A phenylalanine sits in a loop rich in hydrophobic residues on this target, a DUF1273 family protein from Candidatus Faecivivens. Charged and aromatic side chains line the helices nearby. The binder is a 72-residue miniprotein. All structures and binding effects here are calculated estimates that experiments would have to confirm.

Target sequence: MPAPFDQSRKARSACFTGHRPRMLTNCRLDDLRLDLHIAIQEAVDAGYQYFYCGMAMGSDIIAGELVLALREQFPEIKLICVAPFDAQTDGWPEEWRQRYYRLRDAADEKVSLMPVRFSEGYLVRNRYMVDHSSLLIGVYNGTPWGGTAYTVRYARSQGLKIRLITPAAYRK

Starting binder: QLSGNWTLAEFEATYLERVAGFKQGIRKARAAGDRDSERLLRRALRNLKKAFLRYAREQGSPERLAFLRRVN

Predicted starting complex, target first:
Amino acid sequence: MPAPFDQSRKARSACFTGHRPRMLTNCRLDDLRLDLHIAIQEAVDAGYQYFYCGMAMGSDIIAGELVLALREQFPEIKLICVAPFDAQTDGWPEEWRQRYYRLRDAADEKVSLMPVRFSEGYLVRNRYMVDHSSLLIGVYNGTPWGGTAYTVRYARSQGLKIRLITPAAYRK
Amino acid sequence: QLSGNWTLAEFEATYLERVAGFKQGIRKARAAGDRDSERLLRRALRNLKKAFLRYAREQGSPERLAFLRRVN
């Protein structure tokens, strides 16, 4: 078991949640990248050092790439990639698969929760990241259902600080 | 560590750690009256056990299967 006294790391840890590409089709990706960059920089300035990324297609991979870019300027920050299972990228478009592996290979730490796929894996992975963090940075459109909504509610119930980014498609 | 090729010792330790973590989460959800989380975590624990069994079968490993029989 990990030591129960690693509370200082949790206090300096943030995790990402956010919509998949399907929910971002009307979103200006440059605006999303800018908003994520600002939120990550705010966290770095506030003393956050560990950034947990689920590597899902869409906002997760974008956020992880931004952490890697910022790590060039702030070498003390770390990217922690958390996969629900080893075969997360099965069936993905090649562009996203390449970005996934580039991100995972550059990460400071890698965790895979299971060797094979299981249906609750994504939700369990999201709870794992929230449980290790004190800040949630979320790309969230406000809809009350779905995995992102559940993760935001769970983070609130656990007392995390919440930094939400509304995709450009919902701001016009 | 991201690895799909666990040693027997890693398989056993990971199984016990994950099961204990789910059981703790279930206890916390029940104590909080959070029925939705409790139901989700119980289903996740059941499917985690199935996934470990599937992994042991795919590896063709009598030792991993015997371990799972002993702890379940």
């Amino acid at each position: 078991m990990p030591a129960p006294f690693d509370q200082s790391r949790k206090a300096r840890s943030a995790c990402f949640t956010g919509h998949r590409p399907r929910m971002l089709t009307n979103c200006r990706l440059d605006d999303l990248r800018l908003d994520l960059h600002i939120a990550i920089q705010e966290a770095v300035d506030a003393g956050y050092q560990y950034f947990y990324c689920g590597m899902a297609m869409g906002s997760d991979i974008i956020a992880g790439e931004l952490v890697l870019a910022l790590r060039e300027q702030f070498p003390e920050i770390k990217l922690i990639c958390v996969a629900p299972f080893d075969a997360q990228t099965d069936g993905w478009p090649e562009e996203w698969r390449q970005r996934y592996y580039r991100l995972r290979d550059a990460a400071d730490e890698k965790v895979s929760l299971m060797p094979v796929r299981f249906s609750e894996g994504y939700l369990v992975r999201n709870r794992y990241m929230v449980d290790h963090s004190s800040l949630l940075i979320g790309v969230y459109n406000g809809t009350p259902w779905g995995g992102t909504a559940y993760t935001v509610r769970y983070a609130r119930s656990q007392g995390l600080k919440i930094r939400l980014i509304t995709p450009a498609a919902y701001r016009k | 560590q991201l690895s799909g090729n666990w040693t027997l010792a890693e398989f056993e330790a990971t199984y016990l750690e994950r099961v204990a973590g789910f059981k703790q989460g279930i206890r916390k959800a029940r104590a909080a009256g959070d029925r939705d989380s409790e139901r989700l975590l119980r289903r996740a624990l059941r499917n985690l056990k199935k996934a470990f069994l599937r992994y042991a079968r795919e590896q063709g490993s009598p030792e991993r299967l015997a371990f799972l029989r002993r702890v379940n």

The starting binder has no reliable placement on the target, so its contacts are unknown. What follows from S to A at position 37 and R to Y at position 54, both in its second helix? The pair is predicted to impair binding. The placement stays uncertain, leaving no contacts to explain why.

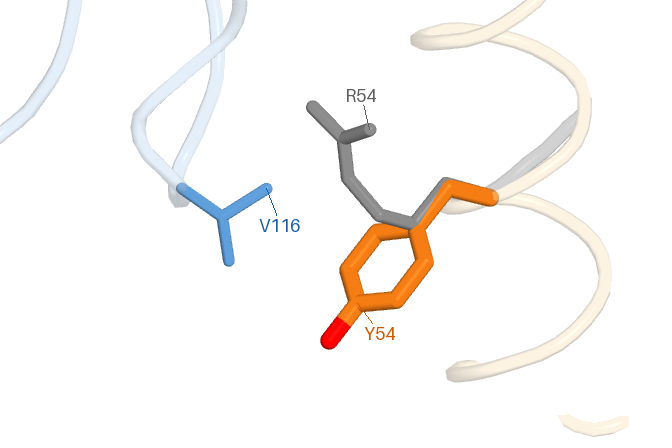
R to Y at binder position 54 near target V116, with the old binder overlaid on the new pose; old side chains are gray, new ones orange and target residues blue. Each close-up shows one of several predicted models, with close polar atoms joined by dashes; the text counts only contacts that most of the models share.

What about S to Y at position 37 alone? The modelled interface deteriorates. This variant also fails to settle, so the cause is unclear.

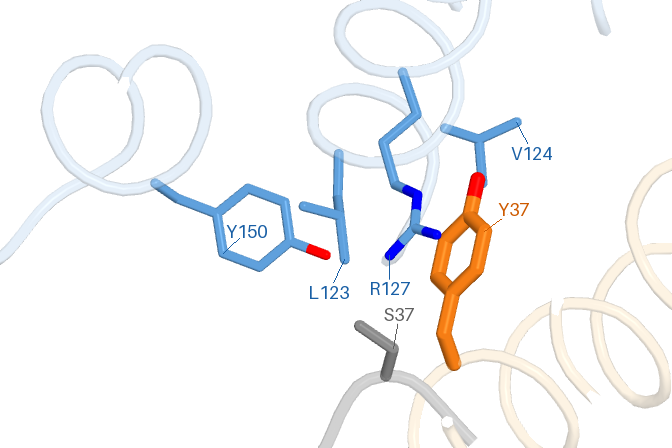
S to Y at binder position 37, with target L123, V124, R127 and Y150.

How does the starting binder respond to R to V at position 18, in the first helix, and R to E at position 43, in the second? These mutations are predicted to destabilize the complex, again without a dependable pose to interpret.

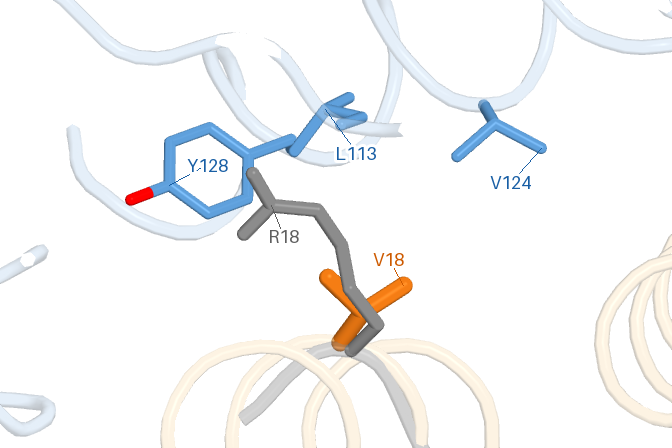
R to V at binder position 18, overlaid on the new pose, with target L113, V124 and Y128.

What happens with G to K at position 21 and K to D at position 28, both in the first helix? The modelled interface improves, and this becomes the working design. K21 grazes target R127 and D131, while D28 makes no lasting contact. Replacing glycine may steady the helix, but neither mutation is tested alone.

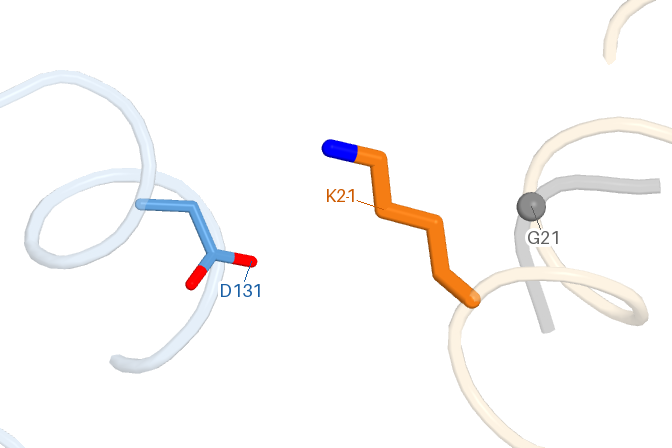
G to K at binder position 21, with target D131.

Binder S3, in a loop, brushes target D86 and S112, and F52, in the second helix, rests against target M114. What do S to Q at position 3 and F to R at position 52 do? They are predicted to impair binding. Q3 only skims D86, and R52 loses its hold. The binder shifts, gaining contacts with target P115, E120 and Y150 but pulling its L48 and A51 off target F118. A charge probably suits this hydrophobic loop poorly.

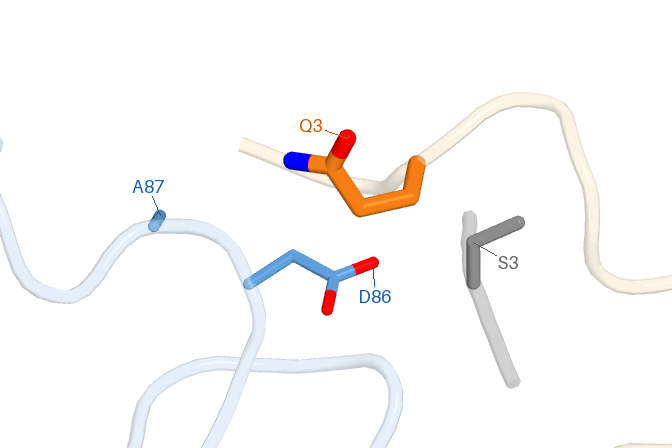
S to Q at binder position 3, overlaid on the new pose, with target D86 and A87.

In the second helix, L40 lies against target L123 and Y150. What if L to S at position 40 accompanies F to Y at position 52, the neighbor of target M114? The modelled interface deteriorates. Y52 still meets M114, but S40 touches nothing consistently, suggesting that serine is too small and polar to replace leucine.

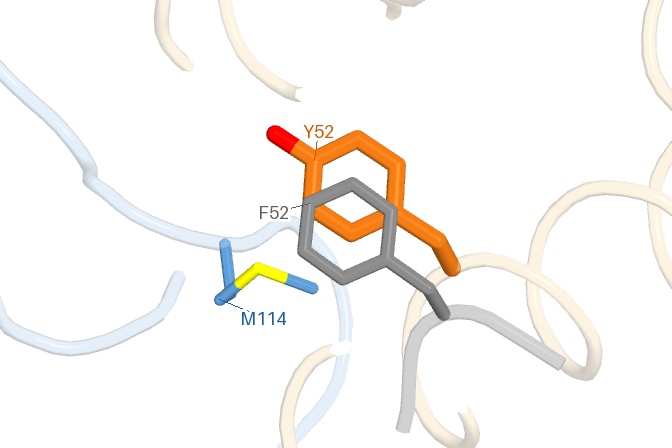
F to Y at binder position 52, with target M114.

Binder R54 hydrogen-bonds to the backbone of target R117, and Y55 covers target P115 and V116. How do R to E at position 54 and Y to L at position 55 fare? They are predicted to destabilize the complex severely, and the pose becomes unreliable. Glutamate cannot donate that hydrogen bond and leucine offers less surface, so either could be responsible.

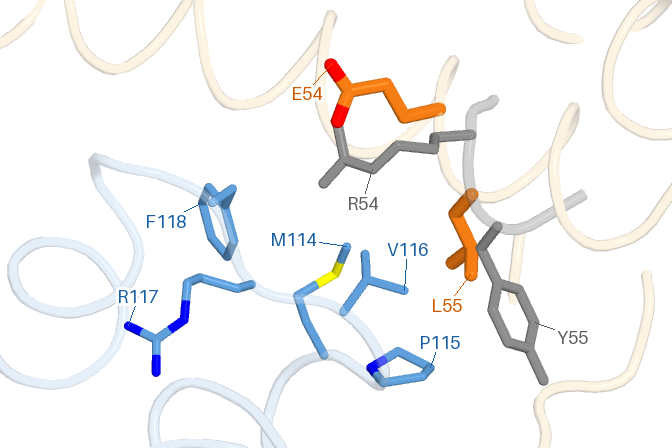
R to E at binder position 54 and Y to L at position 55, with target M114 through F118.

Neither E17 in the first helix nor L53 in the second makes regular contact with the target. What comes of E to W at position 17 and L to R at position 53? The variant is predicted to improve binding and becomes the working design. W17 nestles against target F5, Y128 and H132, while R53 stays free. Binder K21 gains a salt bridge to target D131, although Y55 leaves target V116. The added aromatic packing is a plausible cause, though the two mutations are not separated.

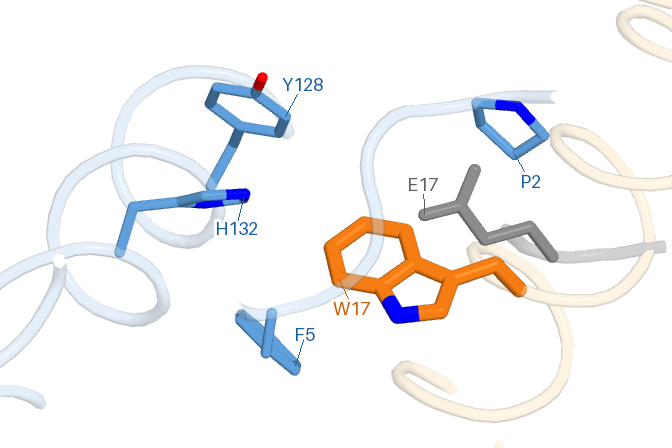
E to W at binder position 17, with target P2, F5, Y128 and H132.

Binder R43 forms a salt bridge with target E120, and F52 still touches target M114. What is the effect of R to Y at position 43 with F to W at position 52? The modelled interface deteriorates sharply, and no clear pose survives. Tyrosine removes the charge pairing, and tryptophan may crowd the loop.

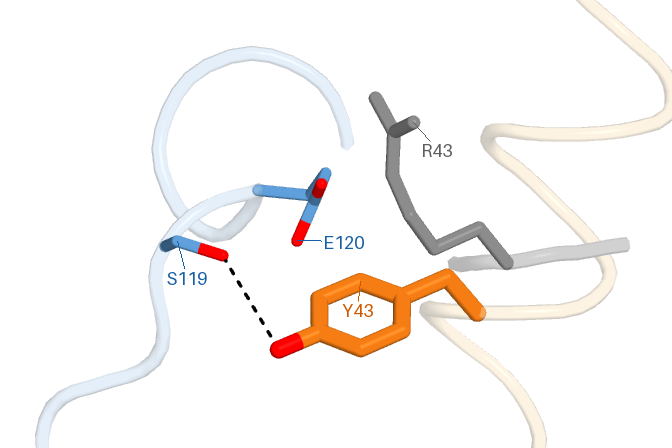
R to Y at binder position 43, with target S119 and E120.

The backbone of binder Q1 hydrogen-bonds to that of target K110, while F22, in the first helix, leans on target V124 and R127. What about Q to K at position 1 and F to S at position 22? These are predicted to impair binding greatly. K1 bonds to the backbone of target S112 instead, S22 loses contact, and packing on target E120 and M114 weakens. Losing the phenyl ring seems the likelier cause.

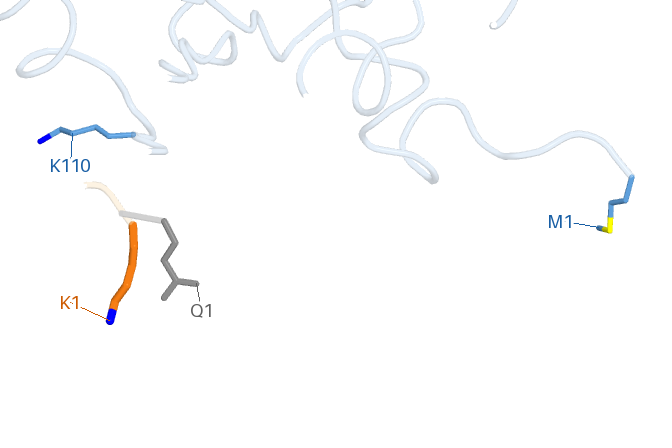
Q to K at binder position 1, with target M1 and K110.

Binder R54 now touches target V116 as well as the R117 backbone. What follows from R to Y at position 54 together with F to Q at position 22, beside target V124 and R127? The pair is predicted to destabilize the complex greatly, leaving its geometry uncertain. This fits a need for hydrophobic bulk at position 22, though losing arginine's hydrogen bond may also matter.

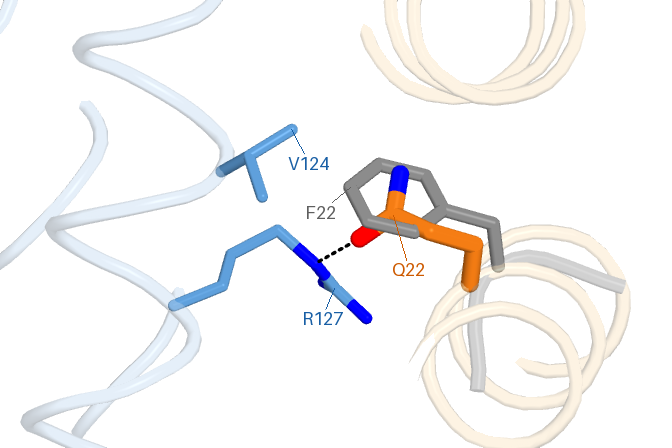
F to Q at binder position 22, with target V124 and R127.

Binder R43 and A44 both sit against target E120. What do R to N at position 43 and A to H at position 44 bring? The modelled interface deteriorates badly and loses its defined pose. Asparagine cannot form the salt bridge, and histidine may be too large for alanine's space.

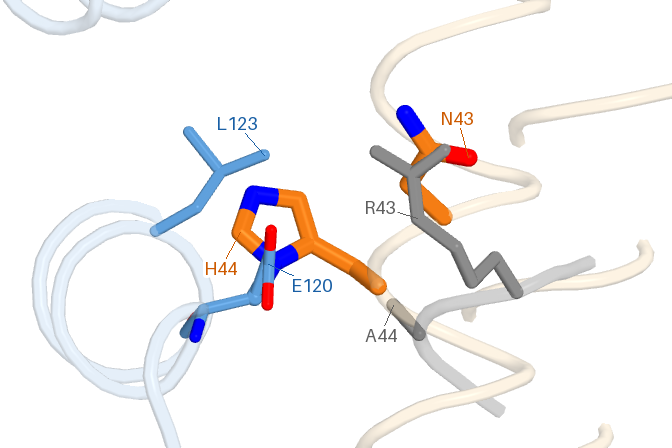
R to N at binder position 43 and A to H at position 44, with target E120 and L123.

Binder T14, in the first helix, just reaches target P2, and L40 lies on target L123 and Y150. What about T to I at position 14 and L to M at position 40? Predicted binding is essentially unchanged, and the working design stays. I14 brushes target P4, while M40 keeps both of leucine's partners, probably because it is similarly large and hydrophobic.

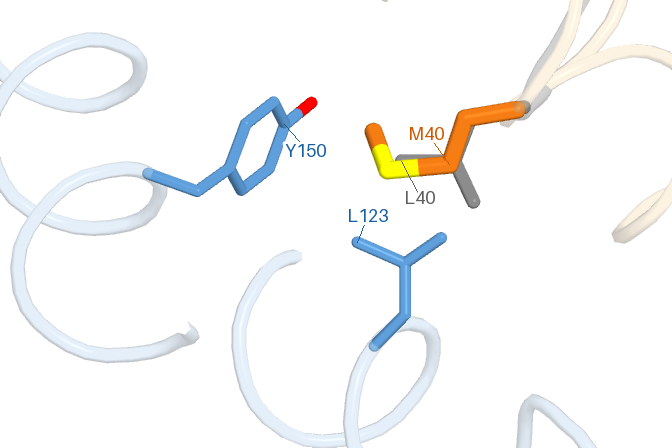
L to M at binder position 40, with target L123 and Y150.

In the second helix, N47 hydrogen-bonds to target E120. How does N to D at position 47 fare alongside F to R at position 52, next to target M114? The variant is predicted to impair binding severely, and it cannot be placed reliably. Aspartate probably repels E120, while arginine again replaces a hydrophobic contact.

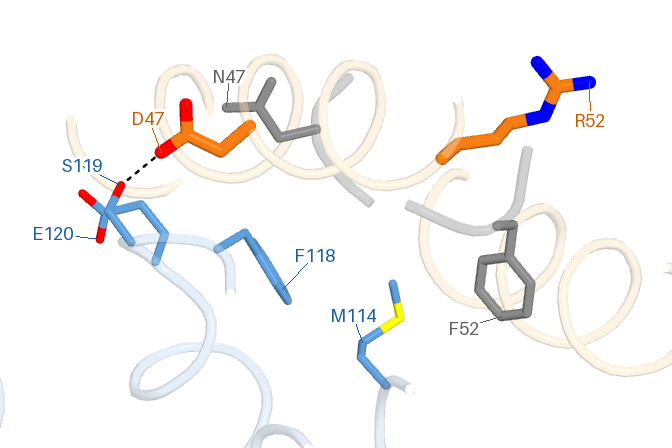
N to D at binder position 47 and F to R at position 52, with target M114, F118, S119 and E120.

Binder R18 rests on target L113 and hydrogen-bonds to its backbone. What does R to E at position 18 do? The modelled interface improves greatly, giving a new working design. The binder shifts, and E18 meets target V124 and forms a salt bridge with R127. Binder F22 gains target F118 and L123, while W17 leaves target H132. Pairing opposite charges probably favors this seating, something the earlier valine could not offer.

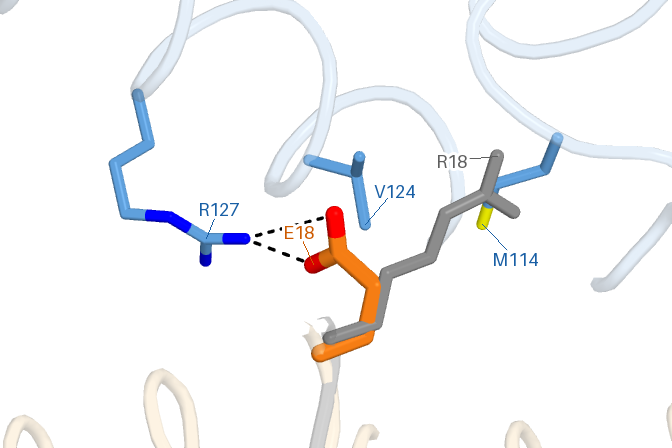
R to E at binder position 18, overlaid on the new pose, with target M114, V124 and R127.

T14 now lightly touches target L113, M114 and P115. What happens with T to N at position 14? It is predicted to destabilize the complex markedly. N14 meets target M1 instead. Despite some gains elsewhere, binder W6 leaves target L113 and F22 leaves target F118. The more polar side chain may unsettle packing along the loop, though the contacts do not establish how.

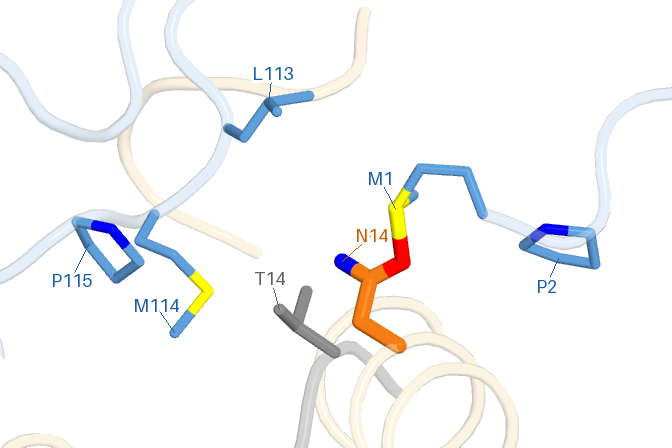
T to N at binder position 14, with target M1, P2, L113, M114 and P115.

The best design therefore carries W17, E18, K21, D28 and R53. It has a confident pose and is predicted to bind far better than the start.

Final binder: QLSGNWTLAEFEATYLWEVAKFKQGIRDARAAGDRDSERLLRRALRNLKKAFRRYAREQGSPERLAFLRRVN

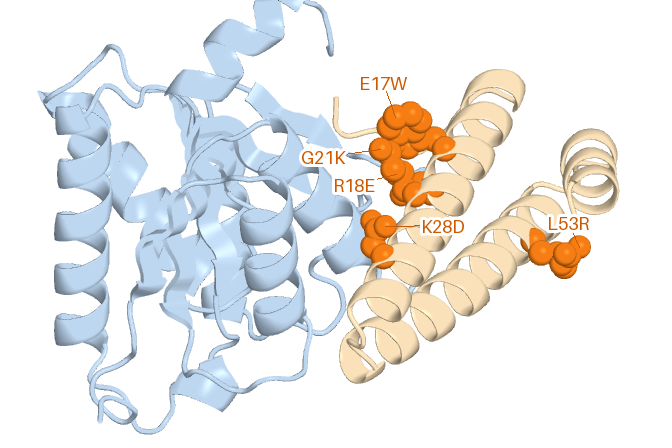
The final complex, with the target pale blue, the binder pale orange and mutated side chains as orange spheres.

The predictions favor hydrophobic cover for the target loop from L113 to F118, supplied by binder W6, F22, L48, A51, F52 and Y55. Position 22 appears to need a large hydrophobic group, and position 40 takes leucine or methionine against target L123.

Around this core, they favor complementary polar groups: glutamate at binder position 18 for target R127, and arginine at 43 and asparagine at 47 for target E120. Binder D34 and S37 also engage target R153, though their contribution in this pose is untested.

The models argue against asparagine at position 14. On weaker evidence from paired mutations, they also disfavor polar replacements at 22 and 40, arginine at 52, bulk at 44 and negative charge facing target E120.